# Designing a minibinder against a bacterial carboxylic ester hydrolase

This site asks a binder to satisfy different kinds of chemistry at once. A β-strand offers backbone groups that need hydrogen-bond partners, the nonpolar side chains around it favor burial, and nearby charges need either water or a complementary charge. The target is a bacterial carboxylic ester hydrolase, possibly just one domain of it. All structures and binding changes here are computational predictions, not observations.

Target sequence: MASQTWFRSLLLAFATAGLSACSNPGPDVSTRPVVDLQQGRLAGEREGNLDVYRAIPYAPPPVGDARWKAPGPAPSWKGVRDASAFGPACIQPPVPETSLYYDPPADSSEDCLTLNVWAGADAETAPVIVWIHGGSLRIGSSAEPMYDGAEFARRGAVFVSINYRLGVLGYLAHADLSGESPDGVSGNYGLWDQIAALKWVRDNIEAFGGDPSNVTIMGESAGALSVSYLLTSPEAE

Starting binder: MSLSEKIIDKFIEALKMKNGEELVEIIKELLKKIASKKDLDPDDPGTIAVLHNGKLYEFKYNKKTDELEVRVFR

Predicted complex (target, then binder):
């Protein structure tokens, strides 16, 4: 009598204790670098002596009713966002396989307003480099191998590469759209994306060991044109 | 090239010191070396822009004149 009933009660007690033990720890972040931002927490990847955080949103997706509008404020989230993988490239035409610039993105999306950070695991008050990719404002992404920030980060910088809207989604200048812009700058949505990313860097890069008072913005080709426009914008600081 | 690590070290040190003059010289040296080894399009001479410490530095290589043009704004 007592053996069967007592044994079942004992099993329930162990199951309850086991469930309580399994519910104690949150996600195991001790094996991955974690950074705390105002928007939420990120888990990156330890790659050698670097902490690398990929696909960090600096603005909400510019989709649906947000298409062809200035980017919104950086989104917030609860818990820990996985920042181990690159996000999609912004929508762009394919580059021919015979081109020297052939480097097809694994995926493309309108939901592409993300950036990547490479930092030394022990970085503190490091100079910050923000890279604005080229590609005639029509192609390119922050995830391309030639924009890999690892060498700069190994040598003491915090390196940031950004996505920004391209082609007609980023630069359509049409009379019907000009009336929506407060400054009459319709067709420069990609430039506003770059400004939003720079504001994100100013506000958040200290959490990665970067010095927000020592930010250098660099670009090549169409990215160089973007850097020149940023100089004349009061919003870019 | 083997000097890429040395150039990156100098570049990062110039950024830490907020030394725009040294930054310009490092970029000039890099661009001159690249231009001597690349087949540059004379109609698209290549442009790099750097916004550092409130100043814009614009680097353009002119293949026809074999000159590196540097403009400083602000």
């Amino acid at each position: 009598m007592a053996s069967q009933t007592w044994f079942r009660s004992l099993l329930l007690a162990f199951a309850t204790a086991g469930l309580s033990a399994c519910s104690n720890p949150g996600p195991d972040v001790s094996t991955r670098p974690v950074v705390d931002l105002q928007q939420g927490r990120l888990a990156g990847e330890r790659e050698g002596n670097l902490d690398v955080y990929r696909a960090i949103p600096y603005a909400p997706p510019p989709v649906g009713d947000a298409r062809w509008k200035a980017p919104g404020p950086a989104p917030s989230w609860k818990g820990v966002r996985d920042a181990s993988a690159f996000g999609p490239a912004c929508i762009q035409p394919p580059v021919p396989e015979t081109s020297l610039y052939y480097d097809p993105p694994a995926d493309s999306s309108e939901d592409c307003l993300t950036l990547n950070v490479w930092a030394g695991a022990d970085a503190e008050t490091a100079p910050v480099i923000v890279w604005i990719h080229g590609g005639s404002l029509r192609i390119g992404s922050s995830a391309e191998p030639m924009y890999d920030g690892a060498e700069f980060a190994r040598r003491g910088a915090v390196f940031v590469s950004i996505n920004y809207r391209l082609g007609v989604l980023g630069y359509l200048a049409h009379a019907d759209l000009s009336g929506e812009s407060p400054d009459g700058v319709s067709g420069n949505y990609g430039l506003w994306d770059q400004i939003a990313a720079l504001k994100w860097v100013r506000d958040n890069i200290e959490a990665f060991g970067g010095d927000p008072s020592n930010v250098t913005i660099m670009g090549e080709s169409a990215g160089a044109l973007s850097v020149s426009y940023l100089l004349t914008s009061p919003e870019a600081e | 090239m083997s000097l890429s690590e040395k150039i990156i070290d100098k570049f990062i040190e110039a950024l830490k010191m907020k030394n725009g003059e040294e930054l310009v010289e490092i970029i000039k040296e890099l661009l001159k070396k690249i231009a001597s080894k690349k087949d540059l399009d004379p109609d698209d001479p290549g442009t790099i822009a750097v916004l550092h410490n409130g100043k814009l530095y614009e680097f353009k290589y002119n293949k026809k004149t074999d000159e590196l043009e540097v403009r400083v704004f602000r």

The binder ends at residue 74, so higher numbers belong to the target. Initially, its first strand pairs with the target backbone at Ile217 and Gly219, while its first helix covers target Phe152 and Arg155. Each variant is made from, and compared with, the current lead, the best design up to that point.

## p.Ile8Met/p.Phe11Glu/p.Ile48Leu/p.Arg74Ser

This combination is computed to be roughly neutral, so the starting design remains the current lead. In the first helix, positions 8 and 11 give up their contacts with target Phe152. The binder repositions, and Ile26 of its second helix takes over there, which may compensate. Leu48 in the strand adds target Trp131, while Ser74 loses only a glancing contact.

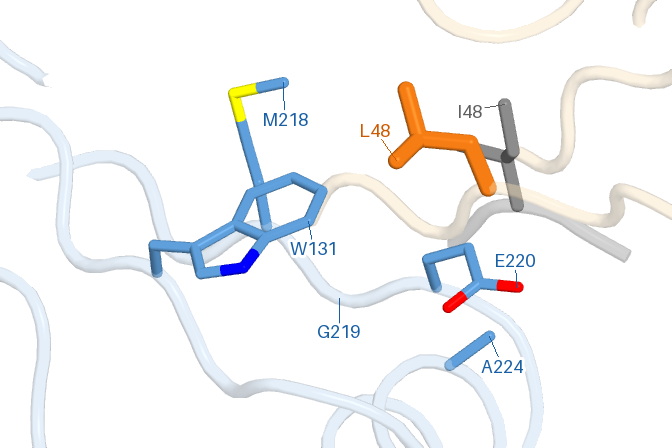
The p.Ile48Leu site near target Trp131 and Glu220, with the old side chain gray, the new one orange and target residues blue. These views use one predicted model apiece and draw its polar contacts as dashes; the discussion ignores those that don't recur across predictions.

## p.Ile8Lys/p.Ile12Asp/p.Thr47Asn/p.Ile48Ser

The variant is expected to be a far weaker binder, and no reliable binding arrangement emerges. Ile8 and Ile12 lie against target Phe152 in the current lead, so charges here plausibly carry a steep cost for shedding water. Ser48 also removes nonpolar bulk beside Asn47, and the individual effects cannot be separated.

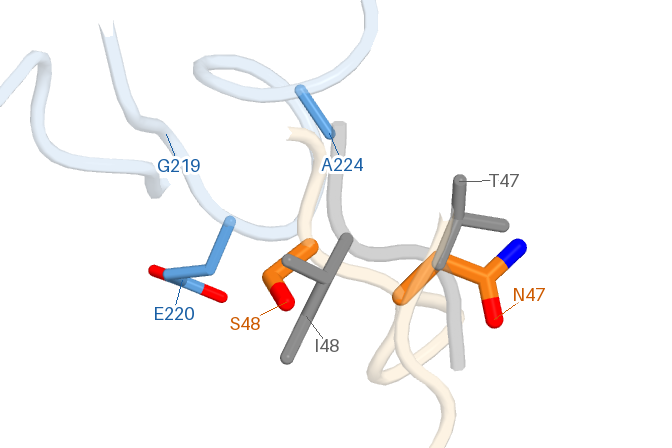
The p.Thr47Asn/p.Ile48Ser sites with target Gly219, Glu220 and Ala224.

## p.Phe11Leu

This mutation is computed to be favorable and enters the current lead. Phe11 touches target Phe152 and Met218, whereas Leu11 has no lasting target contact. The binder settles differently: Met17 reaches target Pro127 and Arg155, and Glu22 also meets Arg155. The Asp9–Arg155 salt bridge disappears, as does the like-charge pairing of Glu5 with target Glu151. The benefit probably comes from this rearrangement, which a smaller, still nonpolar side chain may permit.

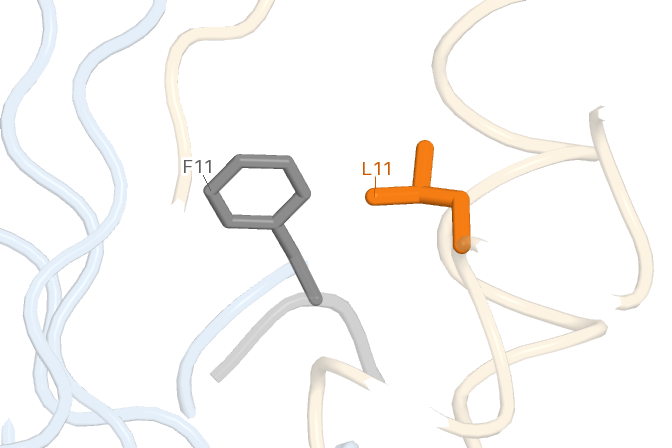
The p.Phe11Leu site, with the old binder superimposed on the new pose and no target residue close enough to draw.

## p.Leu15Ile/p.Leu30Val/p.Ile34Val/p.Ala49Ser

A weaker binder is expected from these mutations. The shorter valines in the second helix no longer reach the target patch that includes Leu100, Met146 and Tyr147. Ile15 loses the backbone hydrogen bond to target Asn214, and the binder shifts, releasing the Met17 and Glu22 contacts. Ser49 gains a hydrogen bond to the backbone of target Ala224, apparently too little to compensate.

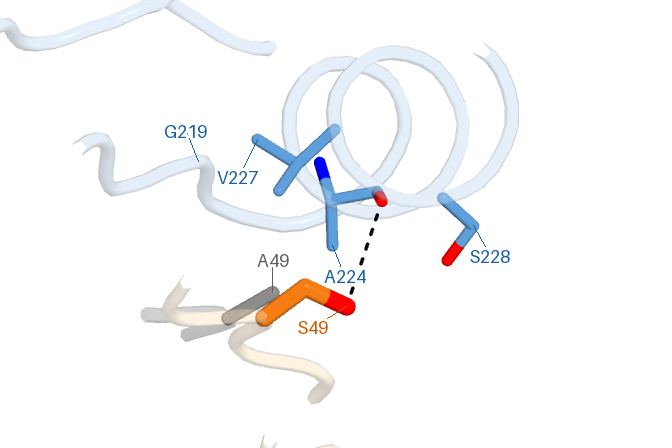
The p.Ala49Ser site with target Gly219, Ala224, Val227 and Ser228.

## p.Ile48Leu

On its own, this mutation is computed to be unfavorable. Both isomers touch target Trp131 and Glu220, so local contacts do not explain the result. The binder does move, trading the Met17 and Glu22 contacts for contacts from its first helix. Isoleucine branches at the β-carbon and generally suits strands better than leucine, which may help hold this segment in place.

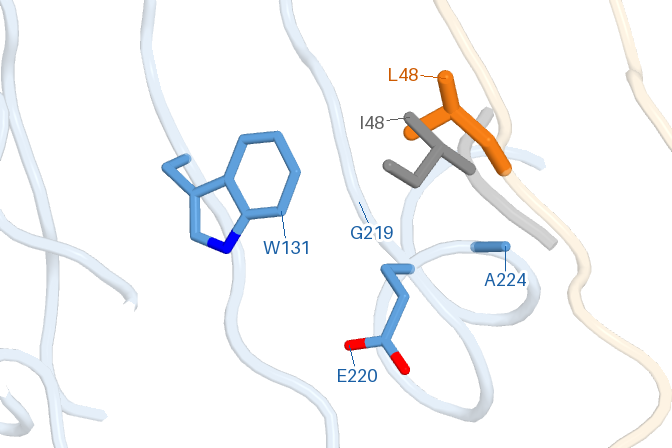
The p.Ile48Leu site with target Trp131, Gly219, Glu220 and Ala224.

## p.Ser2Thr/p.Thr47His/p.Ile48Met/p.His52Thr

Together these are computed to be strongly unfavorable. Met48 keeps target Trp131 but loses Glu220, and Met17 and Glu22 again disengage. His47 and Thr52 preserve their predecessors' hydrogen bonds to target Ser221 and Thr216, while position 2 stays off the interface. Losing Ile48 is a reasonable suspect, though it is not isolated here.

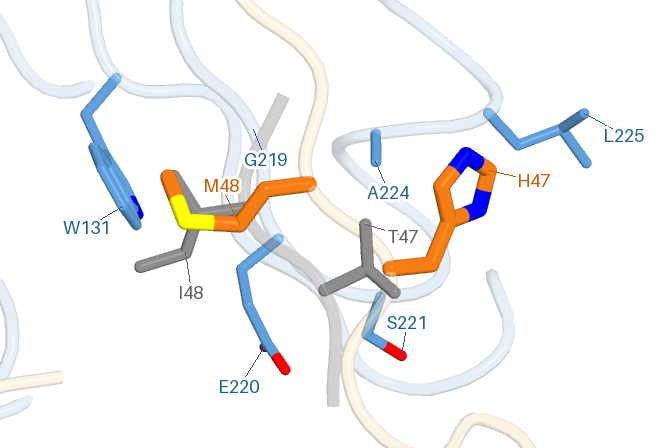
The p.Thr47His/p.Ile48Met sites with target Trp131, Glu220, Ser221 and Ala224.

## p.Glu5Gln/p.Ile26Met/p.Ile34Arg/p.Thr47His

This variant is expected to be a stronger binder and becomes the current lead, carrying all its mutations forward. Arg34, in the second helix, still touches target Leu100 and adds a salt bridge to Glu220. Arginine suits such a mixed surface because a hydrocarbon stem carries its charged tip. His47 adds contact with target Ala224, Met26 keeps its predecessor's partners, and Gln5 stays clear of the target. Binder Asp39 also gains a hydrogen bond to target Ser99. The salt bridge is an attractive explanation, but no mutation can be credited alone.

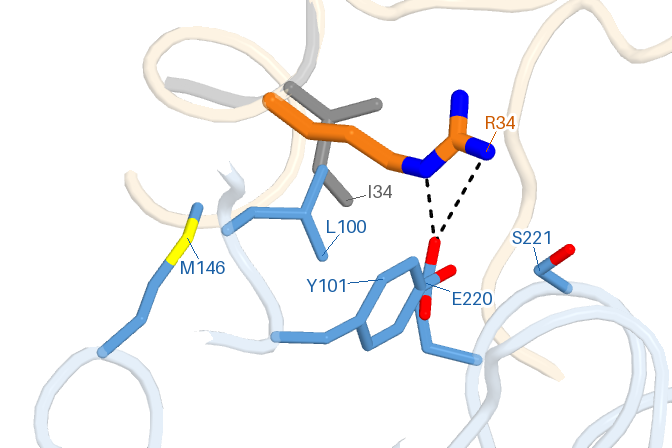
The p.Ile34Arg site with target Leu100, Met146 and Glu220.

## p.Leu15Ile

Much weaker binding is expected from this mutation. At the end of the first helix, Ile15 keeps the backbone hydrogen bond to target Asn214 but exchanges contact with Thr216 for Ile129. The binder moves, and the Met17 and Glu22 contacts are lost. A β-branched side chain may fit this helical position poorly, despite having the same size as leucine.

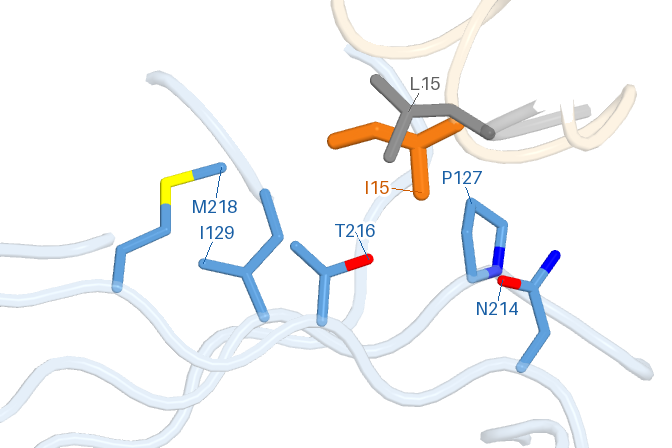
The p.Leu15Ile site with target Ile129, Asn214 and Thr216.

## p.Glu22Thr/p.Ile27Ser/p.Leu51Pro/p.Gly54Pro

The set is computed to be highly unfavorable, and the complex cannot be modelled with confidence. Leu51 pairs backbone to backbone with target Ile217, and proline, lacking an amide hydrogen, probably disrupts that strand. Thr22 cannot preserve the salt bridge to target Arg155, Ser27 removes nonpolar bulk next to Met218, and Pro54 constrains a loop. Any of these could contribute.

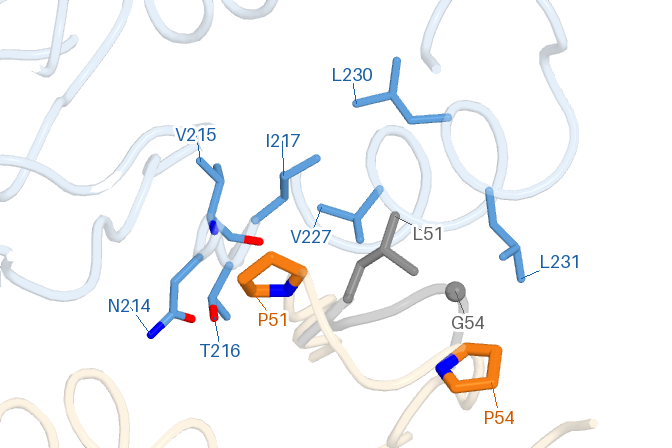
The p.Leu51Pro/p.Gly54Pro sites, superimposed on the earlier design's pose, with target Ile217, Val227 and Leu231.

## p.Lys16Ile/p.Arg34His/p.His47Trp/p.Ala49Val

This design is expected to bind far more weakly. His34, shorter and mostly uncharged, loses the salt bridge to target Glu220 and the Leu100 contact. Trp47 adds target Leu225, and Ile16 remains peripheral. Val49 keeps the same partners as alanine, although its bulk might crowd target Ala224 and Val227.

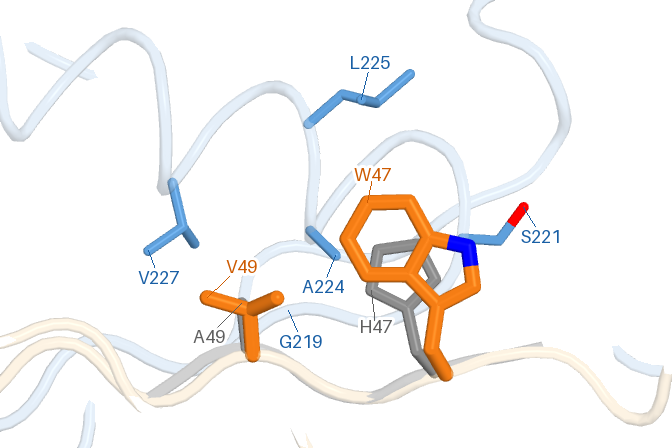
The p.His47Trp/p.Ala49Val sites with target Ser221, Ala224, Leu225 and Val227.

## p.Ile27Phe/p.Lys33Asp/p.Arg34Gln/p.Lys37Arg

Here the change is computed to be very unfavorable. Gln34 offers target Glu220 a neutral hydrogen bond in place of the salt bridge. Asp33 only grazes target Met146, Arg37 moves from Leu100 to Met146, and Phe27 stays against Met218. Binder Leu15 also loses its hydrogen bond to Asn214. Reduced positive charge near Glu220 may account for part of the loss.

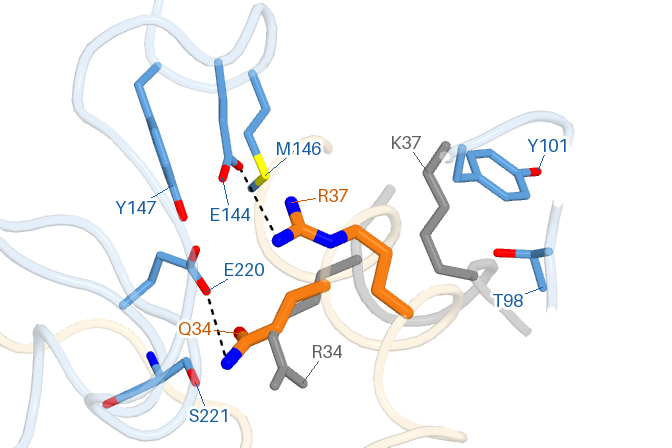
The p.Arg34Gln/p.Lys37Arg sites with target Met146, Tyr147 and Glu220.

## p.Met26Ala/p.Lys33Tyr/p.Lys37Ala/p.Lys55Val

Binding is expected to stay about the same, and the current lead is kept. Positions 26, 33 and 37 all lose their target contacts, as do Met17 and Glu22, while position 55 has none before or after. The binder shifts so that Ile8 covers target Glu151 and Phe152, perhaps standing in for Met26. Lost contacts evidently need not mean weaker predicted binding.

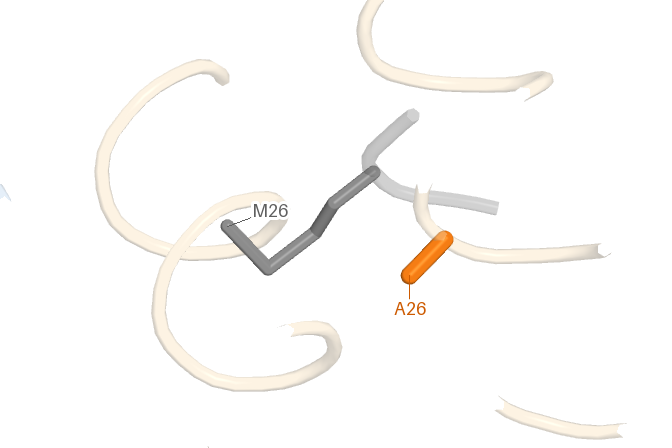
The p.Met26Ala site, with the old binder superimposed on the new pose and no target residue close enough to draw.

## p.Met26Phe/p.Leu30Ile/p.Lys33Glu/p.Arg34Gln

These mutations are expected to give a much weaker binder. Phe26 retains only target Phe152, Ile30 and Glu33 leave Met146, and Gln34 merely brushes Glu220. The binder shifts, shedding the Met17 and Glu22 contacts without gaining replacements. The likely problem is a second helix that withdraws along much of its length.

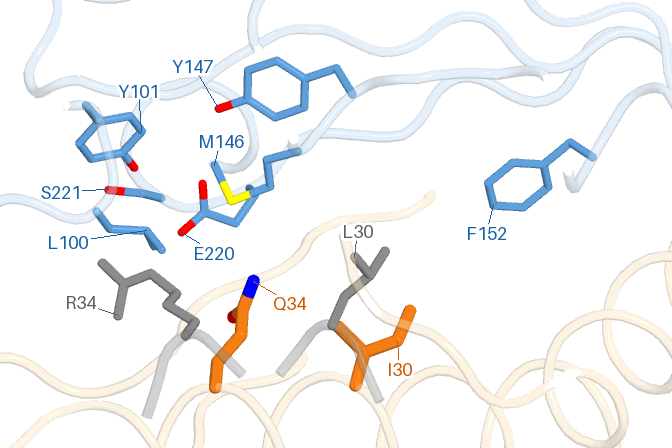
The p.Leu30Ile/p.Arg34Gln sites with target Leu100, Met146, Tyr147 and Glu220.

## p.Asp9Glu

The mutation is computed to be essentially neutral and is not retained. Position 9, in the first helix, has no persistent target contact with either acid, so extra length probably matters little. The hydrogen bond from binder Asp39 to target Ser99 disappears, suggesting that it is dispensable.

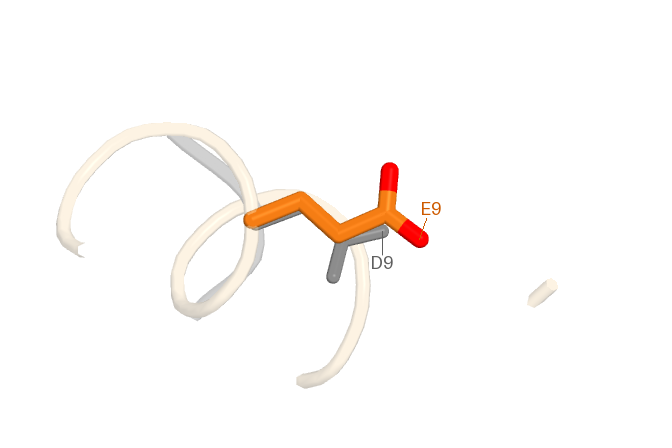
The p.Asp9Glu site, with no target residue close enough to draw.

## p.Leu15Val

With valine here, the binder is expected to be weaker. The backbone hydrogen bond to target Asn214 survives, but the Thr216 contact does not, and binder Leu23 loses target Ile129. Valine shares isoleucine's β-branch, supporting the inference that leucine's shape matters. The contacts do not explain why the penalty is smaller than for isoleucine.

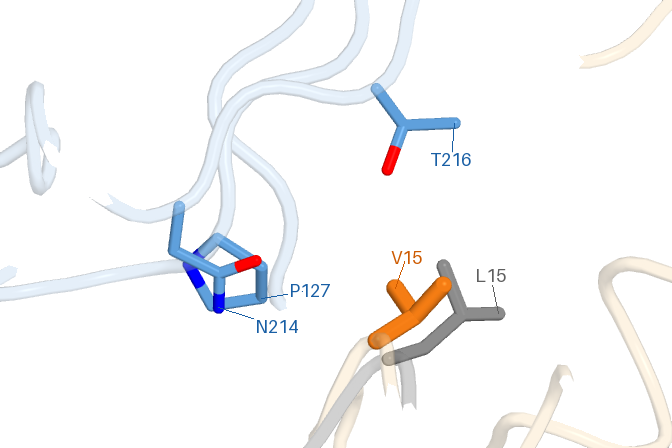
The p.Leu15Val site with target Pro127, Asn214 and Thr216.

## What this target wants from a binder

The best design is p.Glu5Gln/p.Phe11Leu/p.Ile26Met/p.Ile34Arg/p.Thr47His. It has a confidently predicted interface and is expected to be a far stronger binder than the starting design.

Final binder: MSLSQKIIDKLIEALKMKNGEELVEMIKELLKKRASKKDLDPDDPGHIAVLHNGKLYEFKYNKKTDELEVRVFR

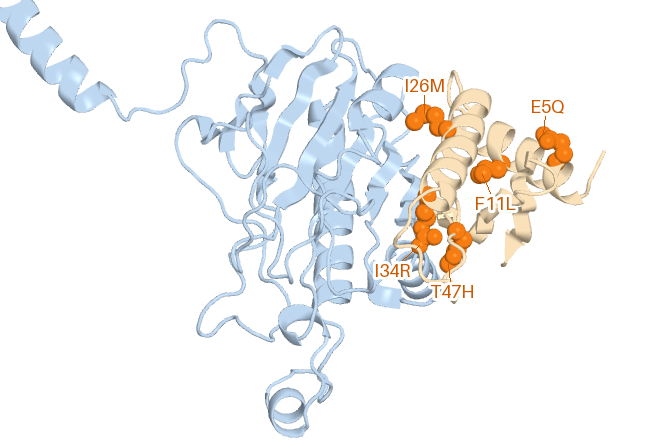
The whole final complex, with the target pale blue, the binder pale orange and side chains that differ from the start shown as orange spheres.

The predictions favor an intact edge of backbone hydrogen bonds, from binder positions 47, 49 and 51 to target Ser221, Gly219 and Ile217. Along it, they favor isoleucine over leucine at 48, and the best design keeps a small Ala49 and a nonpolar Leu51. In the first helix, single mutations support leucine over phenylalanine at 11, and leucine over isoleucine or valine at 15.

The second helix lays nonpolar Leu23, Met26, Ile27 and Leu30 over target Ile129, Phe152, Met218 and Met146, although Met26 appears replaceable. Flanking them are complementary charges, with Glu22 facing target Arg155 and Arg34 facing Glu220. Every variant that replaces Arg34 is predicted to be far weaker, though each also carries other mutations.

The predictions argue against β-branching at 15 and, less directly, against proline in the pairing strand, shorter side chains at 30 and 34, and charges at both 8 and 12.